A flat stretch of β-strand poses a two-part chemical problem: a binder must cover exposed aromatic and aliphatic side chains while accommodating the charges around them. The site on this cytochrome c oxidase subunit II from Ilyobacter combines tyrosines, isoleucines and a valine with several lysines and an aspartate. The binder is a nanobody, numbered sequentially along its chain rather than by an antibody scheme. All structures and binding outcomes here are computed, not measured.

Target: MKRILWVIFITFIFISCSGENDGKKINPSDHKVIGEIINGVRVIEVEAYSFAFEPDYIVVNSGEKVKLNFTTRDVTHGFMLKEMNIDVTINPGEISTIEFTTEKSGIYKFKCSVPCGSGHKAMIGYLIVK

Starting nanobody: QVQLQESGGGLVQPGGSLRLSCAASGRLFSNNLMSWFRQAPGKEREFVAVAIRRDNQTFYADSVQGRFTVSRDDAKNTVYLQMNSLKPEDTAVYYCAIIDRITAEYDIEYWGQGTQVTVSA

Structure prediction before any mutation:
């Protein structure tokens, strides 16, 4: 008696997810723009990391003011969207911010503009202006 | 190499329906965006809808939300636009566009020739 060995048998069921998903959400809402409206501006948080943007599909309305707040969890990255003349450097430990007004509906490609390693050229995404 | 052919346009009364199809000849890679645009007389081309292969997401312009449905048949490299509750304001040439991601760093944008949709009493 007196052996509390029973406590040991209810050990931790650790579901260790070590999958190499690039952190993308599988099913974002397909009928919603992203971000929140703050003082008439749609504010969207975007994280760059090696080697992706999260989110990599950015959905906004046409004719609205948009503010993108960039961070990185690792090295310096870039964000370039040629059609809107945007090219921003994203440094570790800082929030880099851009603001713009969407005018024309469409699908616009963006990409990393700062060499950041072997997957640098794969860092792309799309701005969908509804 | 890839060519897009739209079909299904025509004349329809207000409140009616049409189904557009756009078939791609040739090979598409597995990561692509299939979309519809339209251009009314005297106006700029505007976005209508997109269907994204990777995660089966769809997005619509606000003016067509709830009335139009975009869908795709990847076995046939075809994108569809079901247009319900059509209004005179939907009168336009409808263009199919496909952004095909060839590699991680390269994509190609293909456009069809357009199909006319006319909504009039």
């Amino acid at each position: 008696m007196k052996r509390i060995l029973w406590v040991i048998f209810i050990t931790f069921i650790f579901i260790s997810c070590s999958g190499e998903n690039d952190g993308k959400k599988i099913n974002p809402s397909d009928h919603k723009v992203i971000g929140e409206i703050i003082n008439g501006v749609r504010v969207i948080e975007v994280e760059a990391y090696s080697f992706a943007f999260e989110p990599d599909y950015i959905v906004v309305n046409s004719g609205e003011k948009v503010k993108l707040n960039f961070t990185t969890r690792d090295v310096t990255h870039g964000f370039m969207l040629k059609e809107m003349n945007i090219d921003v450097t994203i440094n570790p430990g800082e929030i880099s911010t851009i603001e713009f007004t969407t005018e024309k509906s469409g699908i616009y490609k963006f990409k990393c503009s700062v060499p950041c390693g072997s997957g640098h050229k794969a860092m792309i995404g799309y701005l969908i202006v509804k | 190499q890839v060519q897009l052919q739209e079909s299904g346009g025509g004349l329809v009364q207000p409140g009616g329906s049409l189904r557009l199809s756009c078939a791609a000849s040739g090979r598409l890679f597995s990561n692509n965006l299939m979309s519809w645009f339209r251009q009314a007389p005297g106006k700029e081309r505007e976005f209508v809808a997109v269907a994204i292969r990777r995660d089966n997401q769809t997005f619509y312009a606000d003016s067509v939300q709830g009335r139009f449905t975009v869908s795709r048949d990847d076995a046939k490299n075809t994108v569809y636009l079901q247009m319900n509750s059509l209004k005179p304001e939907d009168t336009a040439v409808y263009y199919c566009a496909i952004i095909d991601r060839i590699t991680a760093e390269y994509d190609i944008e293909y456009w069809g020739q357009g199909t006319q949709v006319t909504v009039s009493a």

Each mutant is made from, and compared with, the best design so far, called the template.

R54H+R101L is predicted to impair binding severely. In the template, CDR2 residue R54 forms a salt bridge with target D56 and lies against target Y57, while CDR3 residue R101 contacts target I124. The mutant removes both positive charges and cannot be placed reliably, so neither substitution can be blamed individually.

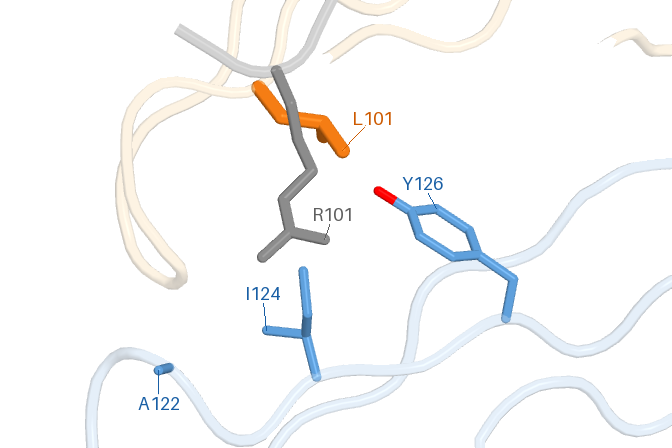
R101L near target A122, I124 and Y126, with the old side chain gray, the new one orange and target residues blue. Throughout, dashed lines are the polar contacts of just the one model drawn; only those that persist from model to model count as bonds in the text.

I52Y+R101K is also predicted to impair binding greatly. Binder I52, in CDR2, normally rests against target Y57, and tyrosine may be too bulky there. Lysine at 101 keeps the charge but lacks arginine's flat guanidinium group. With no dependable model of the complex, either explanation remains possible.

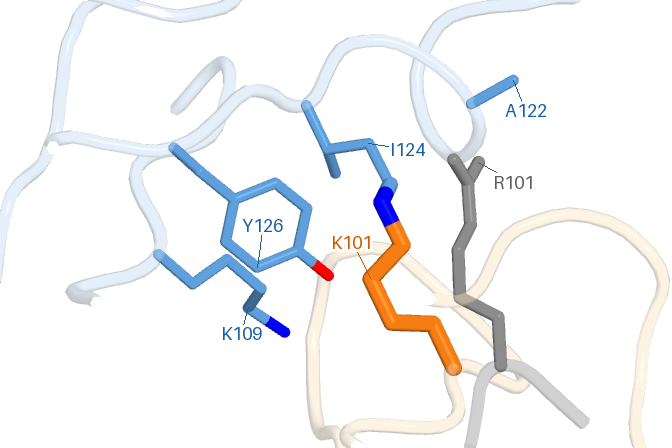
R101K with target K109, A122, I124 and Y126.

R54K leaves predicted binding essentially unchanged, and the template stays. The pose shifts, and the lysine keeps the salt bridge to target D56 while losing contact with target Y57. This suggests that charge matters more at binder position 54 than arginine's shape.

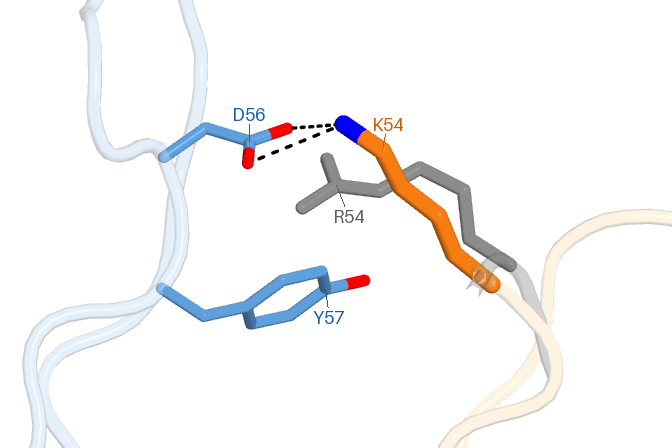
R54K with target D56 and Y57, the old binder superposed on the new pose.

For F59N+E105D, the prediction is sharply impaired binding. Binder F59, in CDR2, covers target V59 and I128, and binder E105, in CDR3, touches target K121. No credible pose emerges. A small amide would cover the nonpolar pair poorly, although the shortened acid could also contribute.

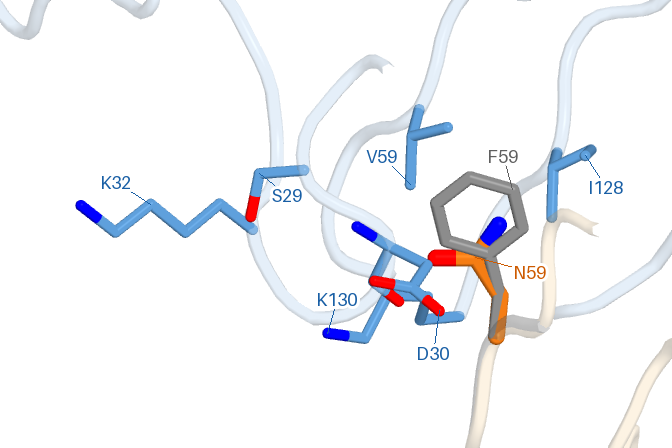
F59N, overlaid on the earlier design's pose, with target S29, D30, K32, V59, I128 and K130.

A104R+Y106E is predicted to improve binding and becomes the template. Within CDR3, R104 contacts target A122 as the alanine did, and position 106 has no persistent partner before or after. The pose shifts, bringing CDR1 residue L33 against target Y57. An acid may suit this lysine-rich surface, but the contacts do not clearly explain the gain or assign it to either substitution.

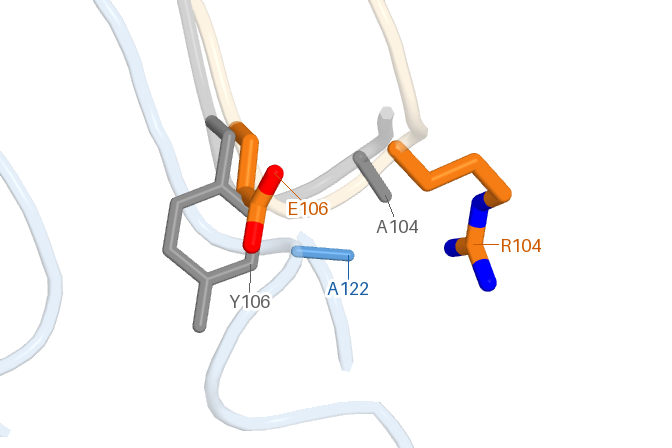
A104R and Y106E, with target A122.

F59Y brings a large predicted improvement in binding and is carried forward. The phenylalanine touches target K32, V59 and I128; the tyrosine, in a shifted pose, keeps V59 and I128. Its ring preserves the nonpolar cover, and its hydroxyl may suit the polar edge of the patch, though no new hydrogen bond appears to account for the gain.

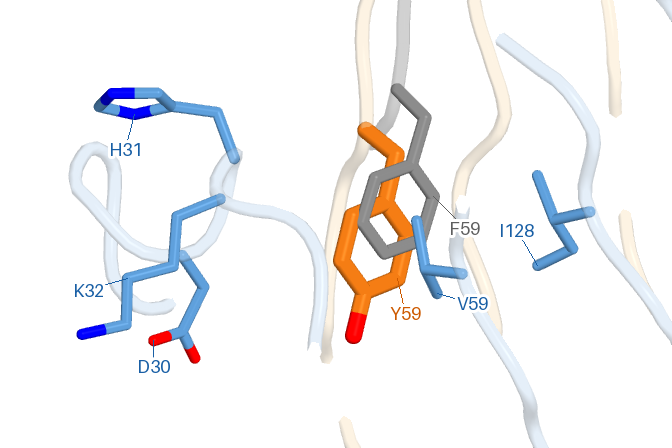
F59Y with target D30, H31, K32, V59 and I128.

Y59Q is predicted to impair binding drastically. Replacing the ring that covers target V59 and I128 with a flexible amide leaves no reliable pose. Because this substitution stands alone, it argues that polarity is insufficient at binder position 59 and that a broad aromatic face is needed.

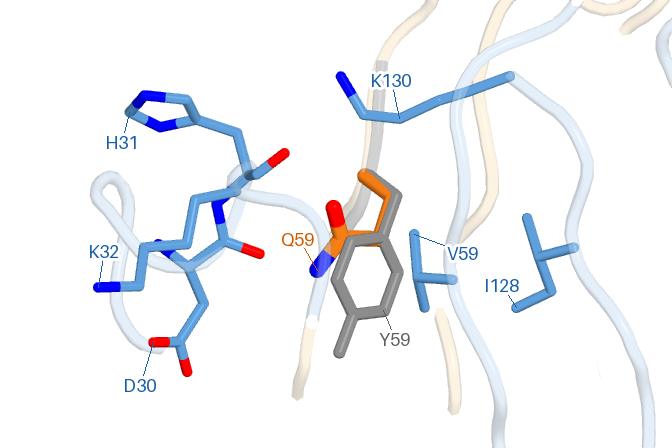
Y59Q, overlaid on the earlier design's pose, with target D30, H31, K32, V59, I128 and K130.

With N56L+Y59K, predicted binding is again heavily impaired, and the complex cannot be modelled with confidence. Binder N56, in CDR2, has no stable target contact to lose. Lysine at 59 gives up the ring over target V59 and I128 and would put positive charge near target K32, making it the likelier cause.

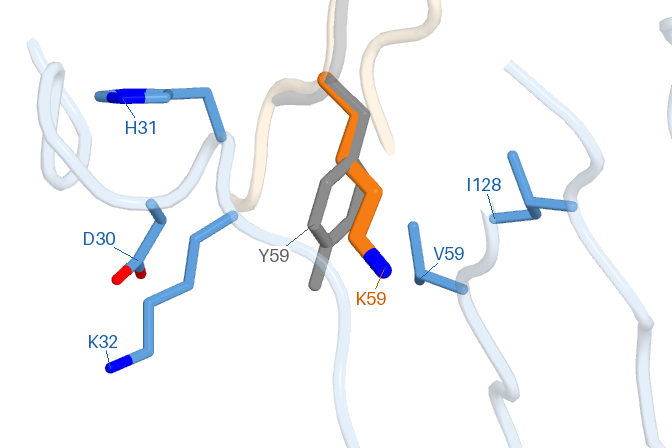
Y59K, overlaid on the earlier design's pose, with target D30, H31, K32, V59 and I128.

S35R+N56E is predicted to impair binding markedly. Binder S35, in CDR1, only grazes target I107, while binder N56 has no lasting partner. A long, charged arginine may be hard to fit beside that isoleucine, but the mutant has no trustworthy pose and the new glutamate's effect cannot be separated.

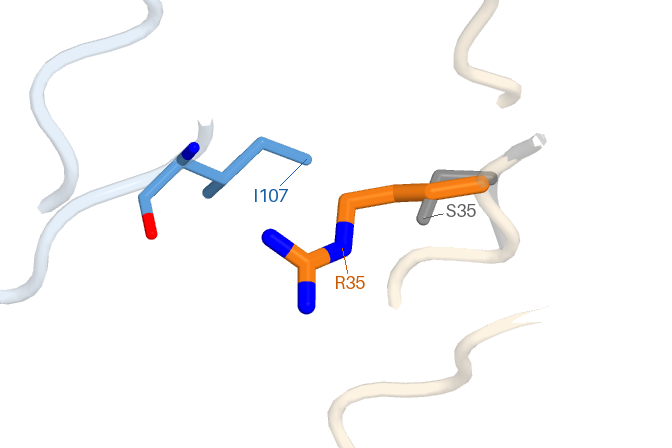
S35R, overlaid on the earlier design's pose, with target I107.

L33I makes no appreciable difference to predicted binding and is not retained. In this template the CDR1 leucine contacts target Y126; after a pose shift, isoleucine reaches both Y126 and Y57. Either aliphatic isomer apparently suits these rings, and the added contact brings no evident benefit.

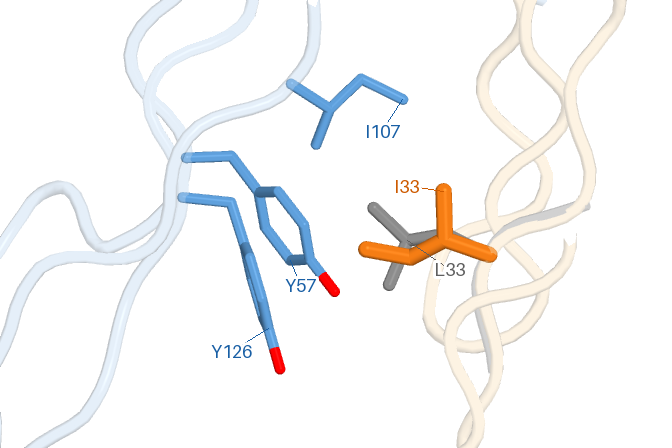
L33I with target Y57, I107 and Y126.

T58S+R101K is predicted to impair binding. Binder R101 lies against target I124 and Y126, whereas lysine merely brushes Y126. In the shifted pose, CDR2 residue S58 gains a backbone hydrogen bond to target K32, where threonine had no steady contact, and framework F37 reaches target I107. These gains plausibly fail to offset the lost arginine packing, though the substitutions are not separated.

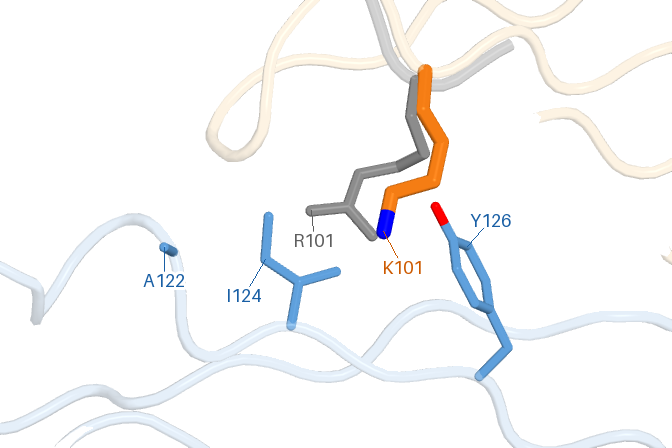
R101K with target A122, I124 and Y126.

R101W on its own greatly impairs predicted binding. Tryptophan contacts the same target residues, I124 and Y126, so the contacts alone do not explain the loss. Given that the leucine and lysine mutants also fare poorly, binder position 101 may need arginine's combination of reach, charge and planar hydrogen-bonding group.

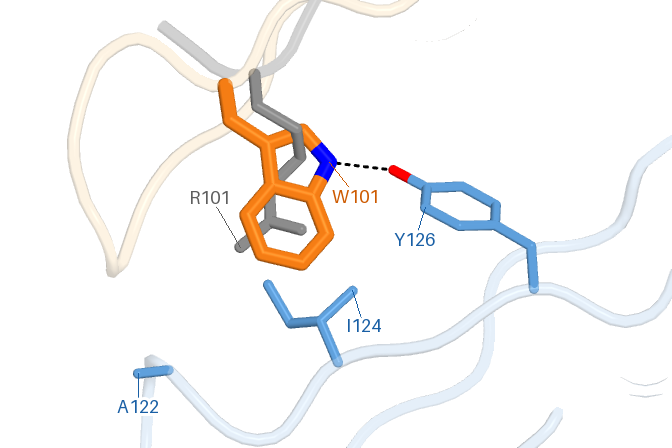
R101W with target A122, I124 and Y126.

D107S+I108K is predicted to improve binding and becomes the new template. In CDR3, serine keeps the aspartate's hydrogen bond to target Y126 but gives up its packing and salt bridge with target K109; position 108 has no steady contact in either form. The pose shifts: binder N31 gains a hydrogen bond to target Y57, binder R45 gains a backbone hydrogen bond to target K104, and binder F37 moves from target G106 to I107. Binder L33 loses target Y126, and binder F47 loses its backbone hydrogen bond to target S105. The benefit may come from this overall reseating, and cannot be credited to one substitution.

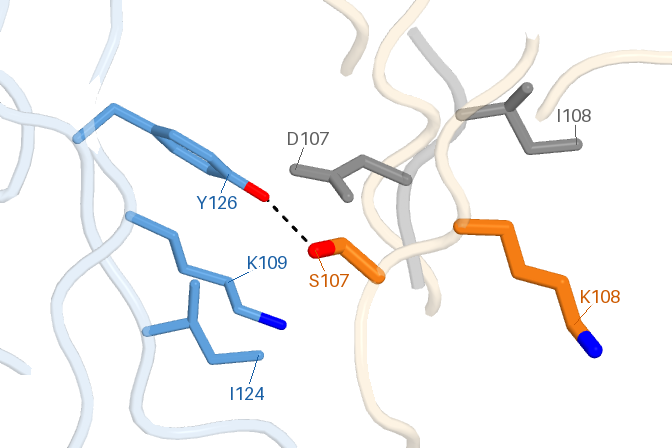
D107S and I108K with target K109, I124 and Y126.

Binding is predicted to be strongly impaired by E106M+S107W. Binder E106 by now forms salt bridges with target K109 and K111 and touches target I124, while binder S107 hydrogen-bonds to target Y126. Methionine removes the charge and tryptophan replaces a small hydroxyl with a bulky ring; either could explain the absence of a convincing pose.

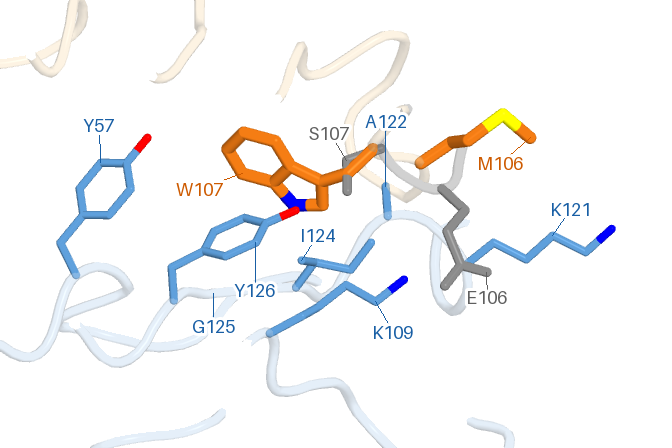
S107W and E106M, overlaid on the earlier design's pose, with target Y57, K109, K121, A122, I124, G125 and Y126.

I99S+I102P likewise produces a severe predicted impairment of binding, with no well-defined pose. In CDR3, I99 sits against target Y126 and I102 makes only glancing contact with target A122. Serine would remove nonpolar support for the target ring, and proline could distort the loop.

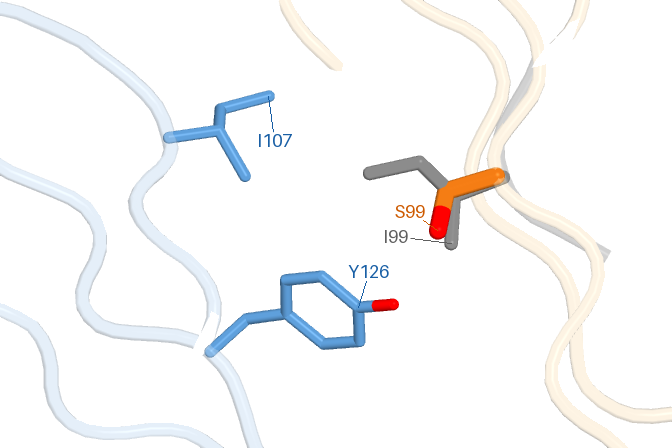
I99S, overlaid on the earlier design's pose, with target I107 and Y126.

S107T is predicted to impair binding. Threonine retains the hydrogen bond to target Y126 and adds packing against target I124 and Y126. The loss despite these contacts suggests that the extra methyl group crowds the site or constrains CDR3 unfavorably.

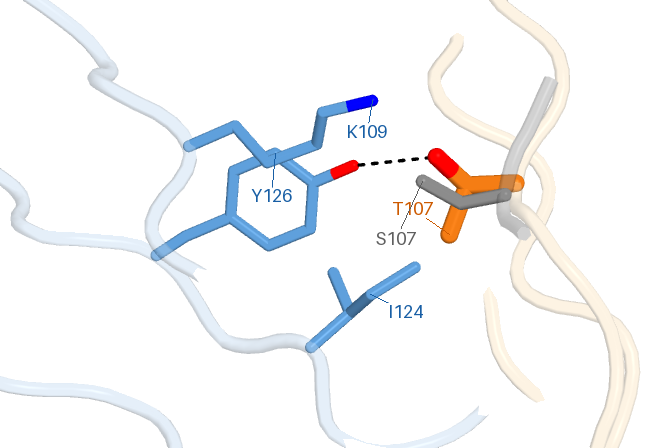
S107T with target K109, I124 and Y126.

T58W+Y59G is predicted to impair binding profoundly, and yields no reliable complex. Binder Y59 now spans target K32, V59, I128 and K130, and glycine removes that entire side chain. Tryptophan at binder position 58, where threonine has no steady contact, evidently cannot replace the ring and may itself interfere.

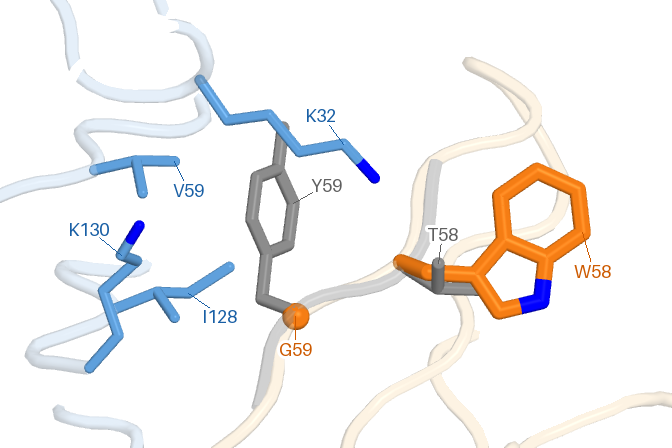
T58W and Y59G, overlaid on the earlier design's pose, with target K32, V59, I128 and K130.

The best design overall carries F59Y+A104R+Y106E+D107S+I108K. It has a confidently modelled interface and is predicted to bind far better than the starting nanobody.

Final nanobody: QVQLQESGGGLVQPGGSLRLSCAASGRLFSNNLMSWFRQAPGKEREFVAVAIRRDNQTYYADSVQGRFTVSRDDAKNTVYLQMNSLKPEDTAVYYCAIIDRITREESKEYWGQGTQVTVSA

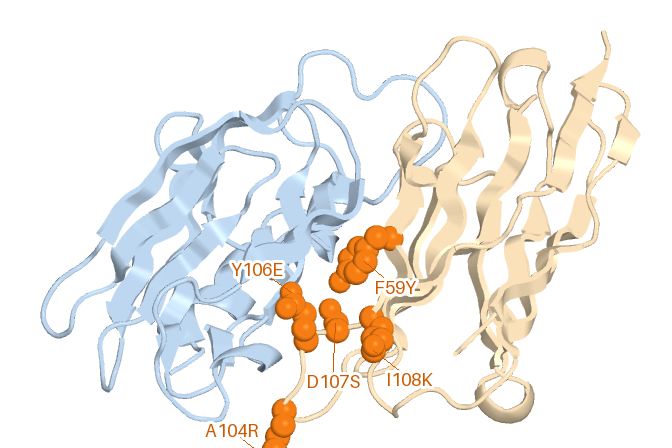
The whole final complex, with the target pale blue, the binder pale orange and side chains that differ from the start as orange spheres.

The predictions favor an aromatic ring at binder position 59, preferably tyrosine, over target V59 and I128. They favor arginine at binder 101, which in the final model forms a salt bridge with target D56, hydrogen-bonds to target Y57 and the backbone of I124, and lies against Y57 and Y126. Binder 54 supplies another positive charge for target D56, with arginine or lysine serving about equally. Binder 107 does best as a small serine bonded to target Y126, beside a glutamate at 106 that pairs with target K109 and K111.

Nonpolar residues complete the modelled cover: binder L33 and I52 on target Y57, binder I99 on target Y126, and binder F37, F47 and V50 around target I107. At the edges, binder N31 hydrogen-bonds to target Y57, and binder E44 and R45 engage target K104. Most of these supporting positions are not tested individually. The predictions disfavor removing the ring at binder 59, replacing R101 or enlarging S107, and they show that additional contacts need not make a better design.